User: The target is an acyl carrier protein from Aequorivita: MEKEEIFKLIMSISTEVLPELEGKDIPITDSLKDWGANSIDRAEIVLMTLESLSLNIPMVEVTTTRTIEELVDILHARL

The starting binder is a nanobody: EVQLVESGGGLVQAGGSLRLFCAASGFTLSDYHTAWLRQAPGKRREWVALISTRGLTFYADSVKDRFTISRDNAKNTVSLQMNSLKPEDTAIYFCARREGGRRTLWGQGTQVTVSS

Modelled complex:
Amino acid sequence: MEKEEIFKLIMSISTEVLPELEGKDIPITDSLKDWGANSIDRAEIVLMTLESLSLNIPMVEVTTTRTIEELVDILHARL
Amino acid sequence: EVQLVESGGGLVQAGGSLRLFCAASGFTLSDYHTAWLRQAPGKRREWVALISTRGLTFYADSVKDRFTISRDNAKNTVSLQMNSLKPEDTAIYFCARREGGRRTLWGQGTQVTVSS
């Protein structure tokens, strides 16, 4: 699964959790925190993404990421 | 009818433990993310713990290593074990079903009071 596909998945899930993101062009280098995701929103987005990819990654590895790109890179390495 | 009902709250001394329960009716808890949140007097509601459909858990920094969220699928309940309680943990605790899109089903809440 390519990094671009993982990014699109994360953005689809993020829009499901935060409908106000629909139609926004969020750079992969930004953080969801800067776009209005509070800590429970971000936790939920990560959990939904891991479940969609059927991944079991220690939460400490994914909770230390700041940008969407960092999250994409970790997920890509584990696929 | 879809409901969440919290129980197990009460008065406890600092350093003590309580276990809260959230019973769901009208739906299956394991189909949704479930969260515990709390609201102290004069403060905004803050999240405490989250459990996913697959059983992955997240905790707010303020309760990490002291609180444990778990789910009993056979009983259709989620529980919150609270250890090493502090007066600042005093709040109304709510169970919430998360559905994405910020749609949330709330319970009525259960009071936890921690005395020094």

Where do they meet?

Expert: The site is helical. It combines a hydrophobic patch, including target I40, A43, V46, L47 and M59, with the acidic E16, E20, D41, E44 and E51. Numbering runs sequentially along each chain, without an antibody scheme. All structures and binding effects here are computed predictions, not measurements.

The binder's CDR2 lays L50, L56 and F58 on the patch, while its S52, T53 and R54 meet target E51. H33 in CDR1 reaches target E44 and E51, and framework W47 rests against target S39 and I40. CDR3 supplies salt bridges through R98 and R102.

User: Does T57→R together with R98→E reduce binding to the target?

Expert: Yes, it reduces predicted binding. Binder T57 only grazes target M59, but R98 forms salt bridges with target D41 and E44. The variant cannot be placed with confidence, so its contacts are unknown. A glutamate facing two carboxylates would probably be repelled, although neither substitution is tested alone.

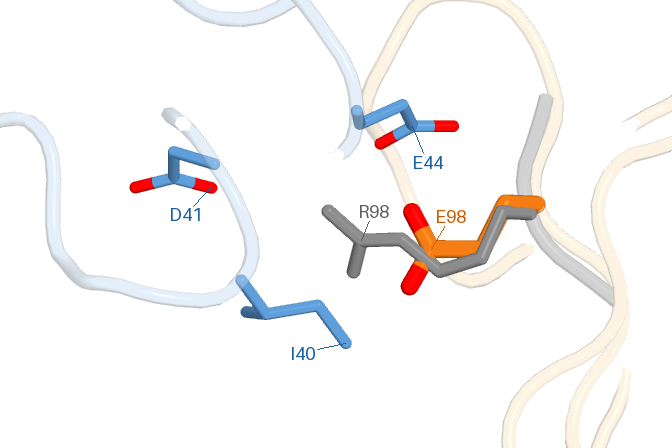
R98→E laid onto the parent's pose near target I40, D41 and E44, with the old side chain gray, the new one orange and target residues blue. Throughout, dashed lines are the polar contacts of just the one model drawn; the text counts only contacts that most of the models share.

User: Would you keep the variant with R54→I and R102→L, or drop it?

Expert: Drop it; predicted binding suffers. In the parent sequence, binder R54 lies against target E51, while R102 makes a salt bridge with target E20 and a hydrogen bond to the backbone of G36. No reliable pose emerges for the variant. Removing two positive charges beside an acidic surface is a plausible cause.

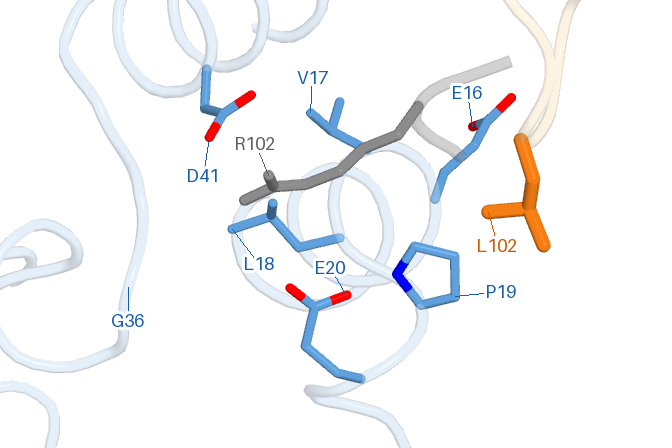
R102→L laid onto the parent's pose, with target E20, G36 and D41 among the residues shown.

User: Is the variant with R102→L alone predicted to be the better binder?

Expert: No, it is predicted worse, and its placement is again uncertain. Leucine can replace neither the salt bridge to target E20 nor the side-chain hydrogen bond to G36. This substitution is enough to do harm, which leaves the effect of R54→I unresolved.

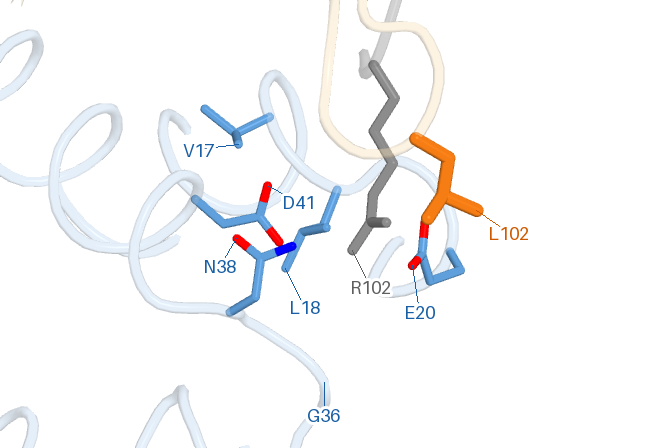
R102→L near target E20, G36, N38 and D41.

User: Does S52→T reduce binding?

Expert: Yes, the prediction is weaker binding. Binder S52 sits against target L47 and hydrogen-bonds to E51. Threonine keeps the hydroxyl but adds a methyl group, which may crowd this spot, though there is no dependable pose to confirm that.

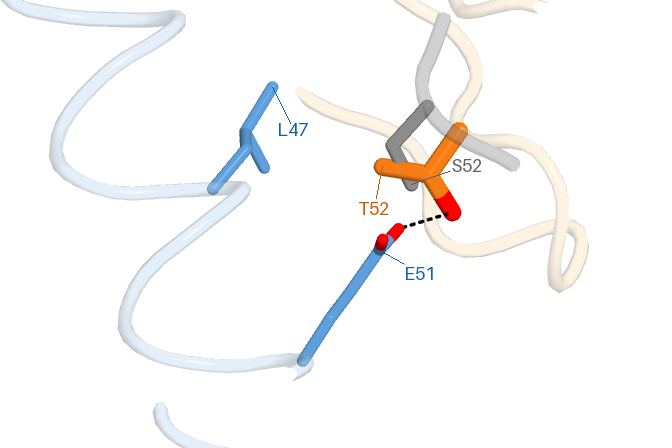
S52→T beside target L47 and E51.

User: Would you keep or drop R54→Y?

Expert: Drop it; binding is expected to suffer. Binder R54 offers target E51 a flexible, positively charged neighbor. A rigid aromatic ring may suit that spot less well, but the modelled complex is too uncertain to show what tyrosine does.

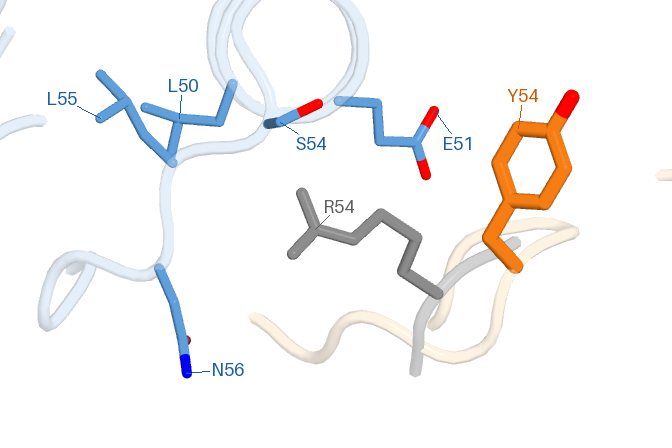
R54→Y with target L50, E51, S54, L55 and N56.

User: Is the G101→F variant predicted to be the better binder?

Expert: No, predicted worse. G101 in the binder's CDR3 makes a backbone-to-backbone hydrogen bond with target V17, and the variant has no trustworthy pose. Glycine's flexibility and lack of a side chain may be what permit that close approach.

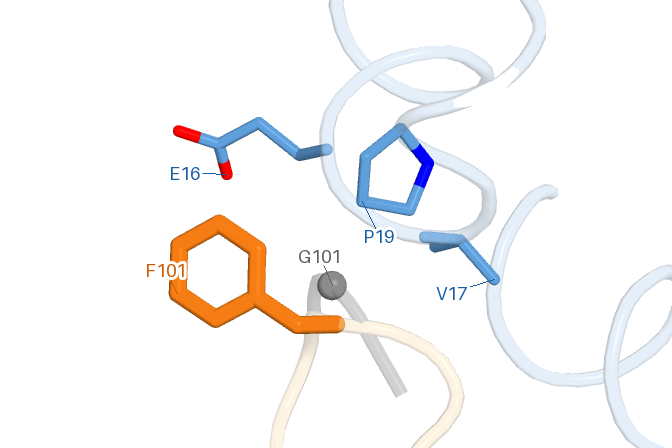
G101→F near target E16, V17 and P19.

User: Does H33→N reduce binding to the target?

Expert: No, it greatly increases predicted binding, and this variant becomes the parent sequence. Binder H33 hydrogen-bonds to target E44 and E51 and touches M48, whereas N33 keeps only the bond and packing with E44. Elsewhere, binder F58 gains contact with target L50, and W47 loses its hydrogen bond to target S39.

These contacts do not readily explain so large a gain. Replacing the ring may let the neighboring CDR2 settle better on the hydrophobic patch.

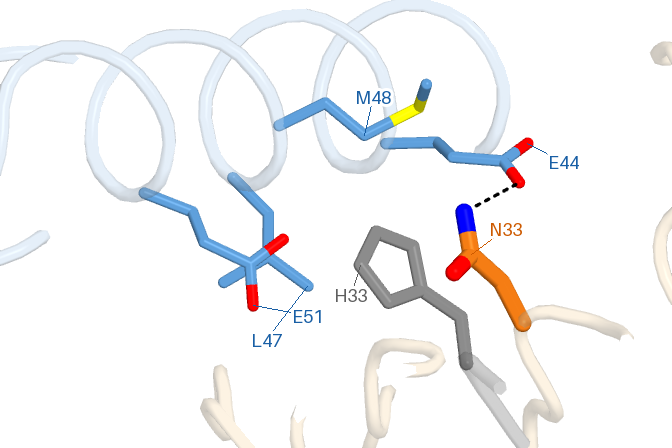
H33→N with target E44, L47, M48 and E51.

User: Would you keep a variant combining L50→Y and S52→A?

Expert: Drop it; predicted binding suffers badly, and no convincing pose remains. Binder L50 nestles against target A43, E44 and L47, where tyrosine may be too bulky. Alanine also removes the hydroxyl that binder S52 offers target E51, but the two effects cannot be separated here.

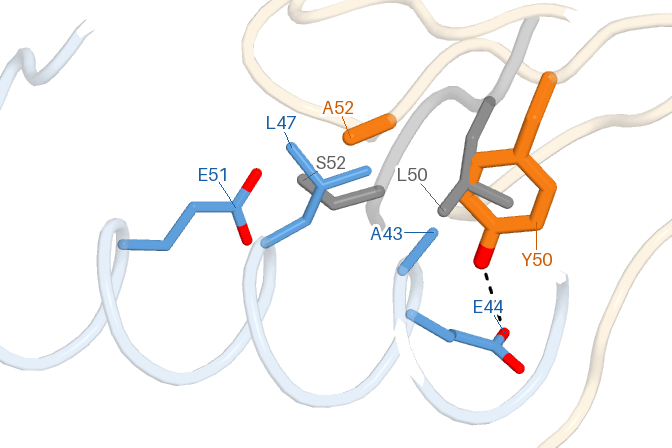
L50→Y and S52→A with target A43, E44, L47 and E51.

User: Is the variant with R54→K and Y59→W predicted to be the better binder?

Expert: Yes, predicted better, and both substitutions join the parent sequence. Binder K54 still lies against target E51 and adds a hydrogen bond to it from its own backbone. Further along CDR2, Y59 hardly reaches target M59, whereas W59 packs against it. A broad indole ring suits methionine's nonpolar side chain, but either substitution, or both, could account for the gain.

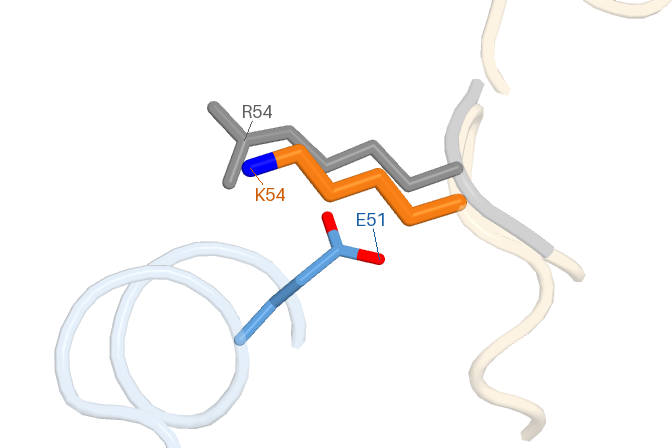
R54→K beside target E51.

User: Does L50→F with R102→Y reduce binding?

Expert: Yes, it sharply reduces predicted binding. Binder F50 retains leucine's contacts and adds target I40, but binder F58 loses target A43. In this parent, R102 forms salt bridges with target E20 and D41 and bonds to the G36 backbone, while Y102 makes no lasting contact. The lost charge probably matters, as with R102→L, and the ring at position 50 may add to the cost.

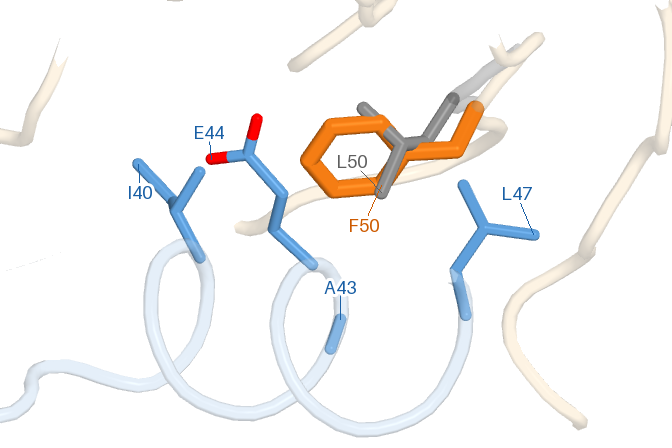
L50→F among target I40, A43, E44 and L47.

User: Would you keep the K54→N variant or drop it?

Expert: Either way; predicted binding hardly shifts, and the parent sequence retains K54. Binder N54 still touches target E51 but lacks the backbone hydrogen bond. Neither that bond nor the positive charge seems essential here.

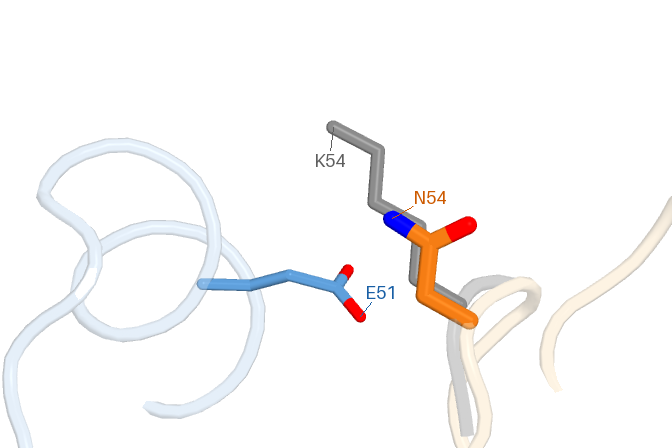
K54→N beside target E51.

User: Is the variant with N33→Y and G100→R predicted to bind better?

Expert: No, it is predicted far worse. Binder Y33 trades the hydrogen bond to target E44 for one to E51 and adds packing with L47 and M48. Binder G100 only brushes target E16 and V17, whereas R100 forms a salt bridge with E16. Binder G101 and R102 gain backbone bonds to target E16 and V17 respectively.

The added contacts do not explain the loss. A ring at position 33 or a rearranged CDR3 could be responsible, and a busier interface need not be a better one.

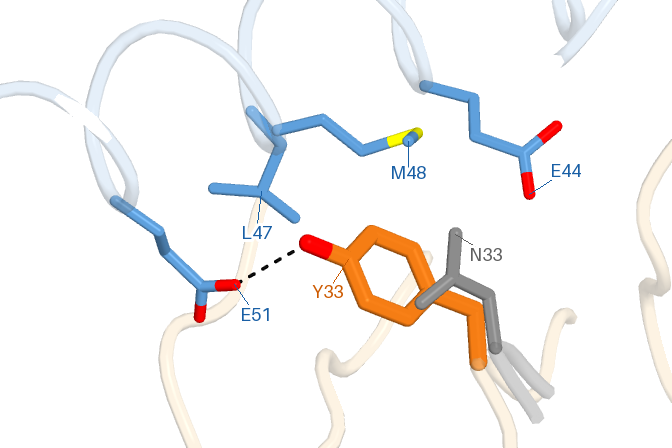
N33→Y with target E44, L47, M48 and E51.

User: Does L56→D reduce binding?

Expert: Yes, modelled binding falls steeply. Binder L56 rests on target L47 and E51. Aspartate gives up L47 and puts a negative charge close to E51, while binder K54 loses its hold on E51 and binder L50 loses target A43. Charge repulsion and lost hydrophobic contact likely unsettle CDR2 together.

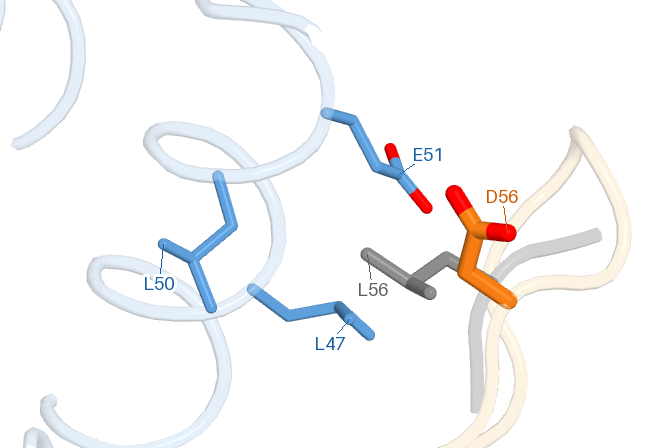
L56→D near target L47, L50 and E51.

User: Would you keep or drop G101→L?

Expert: Drop it; computed binding suffers. Binder L101 touches target P19, and its backbone bond moves from target V17 to E16. Binder R102 takes over the V17 bond and meets target L18, while L56 loses target E51. Together with G101→F, this suggests that the loop sits best with glycine here.

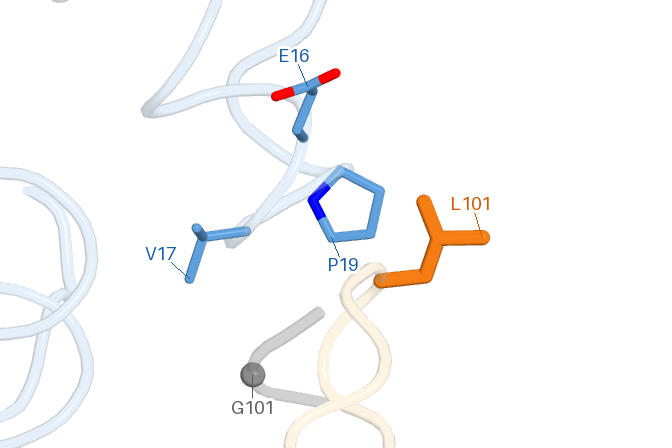
G101→L near target E16, V17 and P19, with the old binder laid onto the new pose.

User: Is the G100→Y variant predicted to be the better binder?

Expert: No, predicted worse. Binder Y100 leans on target E16, which glycine only skims, and R102 gains target L18. However, the backbone bond of binder G101 again switches from target V17 to E16. That shift may cost more than the new packing returns.

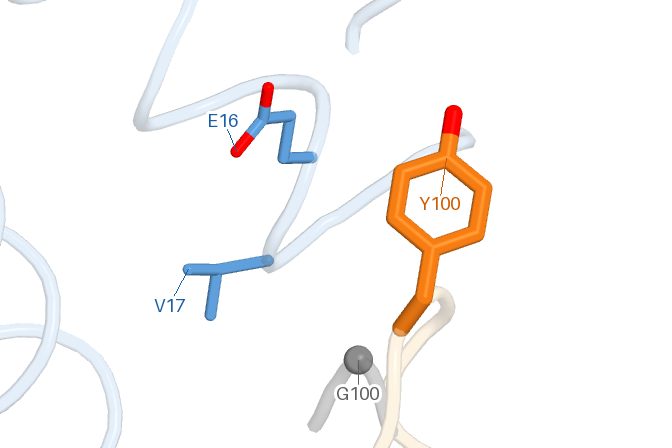
G100→Y beside target E16 and V17.

User: Does F58→Y reduce binding to the target?

Expert: Yes, by a large margin in the prediction. Binder F58 contacts target A43, V46, L47, L50, M59 and T63, and tyrosine loses A43 and T63. Binder W47 picks up target M59, but binder L50, W59 and R102 lose target A43, M59 and D41 respectively. The added hydroxyl probably fits poorly in this mostly nonpolar patch and displaces the ring.

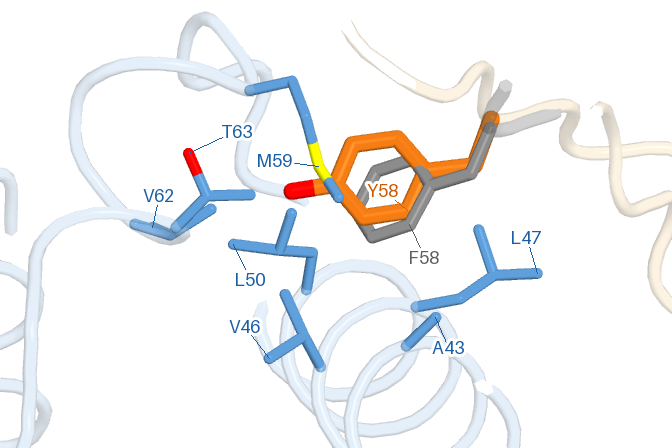
F58→Y among target A43, V46, L47, L50, M59, V62 and T63.

User: Would you keep the N33→R variant or drop it?

Expert: Either way; predicted binding is about the same, so N33 stays. Binder R33 replaces the hydrogen bond to target E44 with a salt bridge and touches M48. Among other shifts, binder W47 regains its bond to target S39, while framework L37 loses target I40. Since long, flexible arginine is tolerated, the difficulty with histidine, and perhaps tyrosine, may be shape more than size.

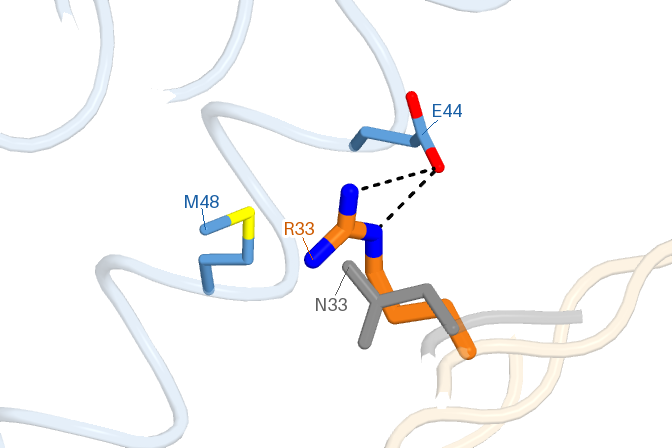
N33→R beside target E44 and M48.

User: Is the S52→G variant predicted to be the better binder?

Expert: Yes, predicted better, and it becomes the parent sequence. Binder G52 gives up serine's hydrogen bond to target E51 and scarcely meets L47. In return, the backbone of binder T53 bonds to E51, K54 bonds to the E51 backbone, and W47 bonds to target S39. Removing the side chain may let CDR2 close around E51, which would fit the loss with bulkier threonine.

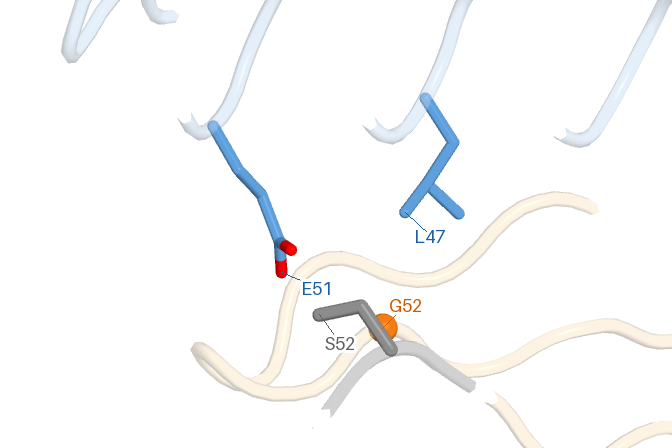
S52→G beside target L47 and E51.

User: Which design comes out best overall?

Expert: The one carrying H33→N, S52→G, R54→K and Y59→W, which has a confidently modelled interface and is predicted to bind far better than the start: EVQLVESGGGLVQAGGSLRLFCAASGFTLSDYNTAWLRQAPGKRREWVALIGTKGLTFWADSVKDRFTISRDNAKNTVSLQMNSLKPEDTAIYFCARREGGRRTLWGQGTQVTVSS

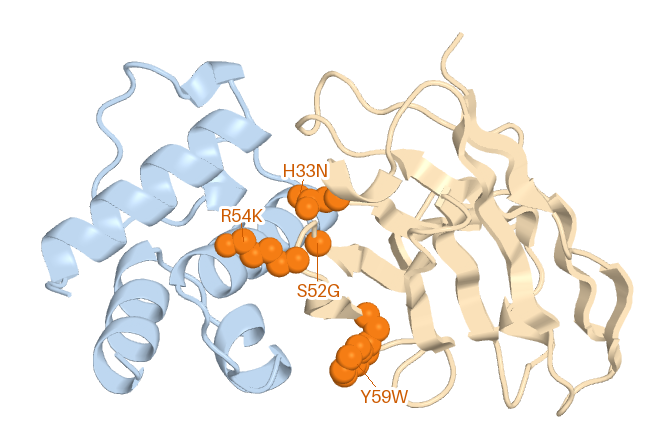
The final complex, with the target pale blue, the binder pale orange and side chains that differ from the start as orange spheres.

User: What does this target want from a binder?

Expert: The predictions favor a closely fitted nonpolar center, with binder L50, L56 and F58 covering the patch around target A43 and L47. Binder W59 meets target M59, and framework L37 and W47 cover target I40.

Around that center, they favor partners for the target's acids: asparagine or arginine at binder position 33 for E44, and R98 for D41 and E44. Binder R102 is favored over the replacements tried, although its salt bridges are not among the final design's contacts. Target E51 is held largely by the CDR2 backbone, with glycine preferred at binder position 52 and lysine or asparagine acceptable at 54. Glycines at 100 and 101 suit CDR3's approach to target V17.

The predictions argue against acidic side chains facing the target's acids, a hydroxyl on binder F58, and bulk in place of those glycines. They also disfavor rings at binder positions 33 and 54, and possibly at 50, where the evidence comes only from paired substitutions.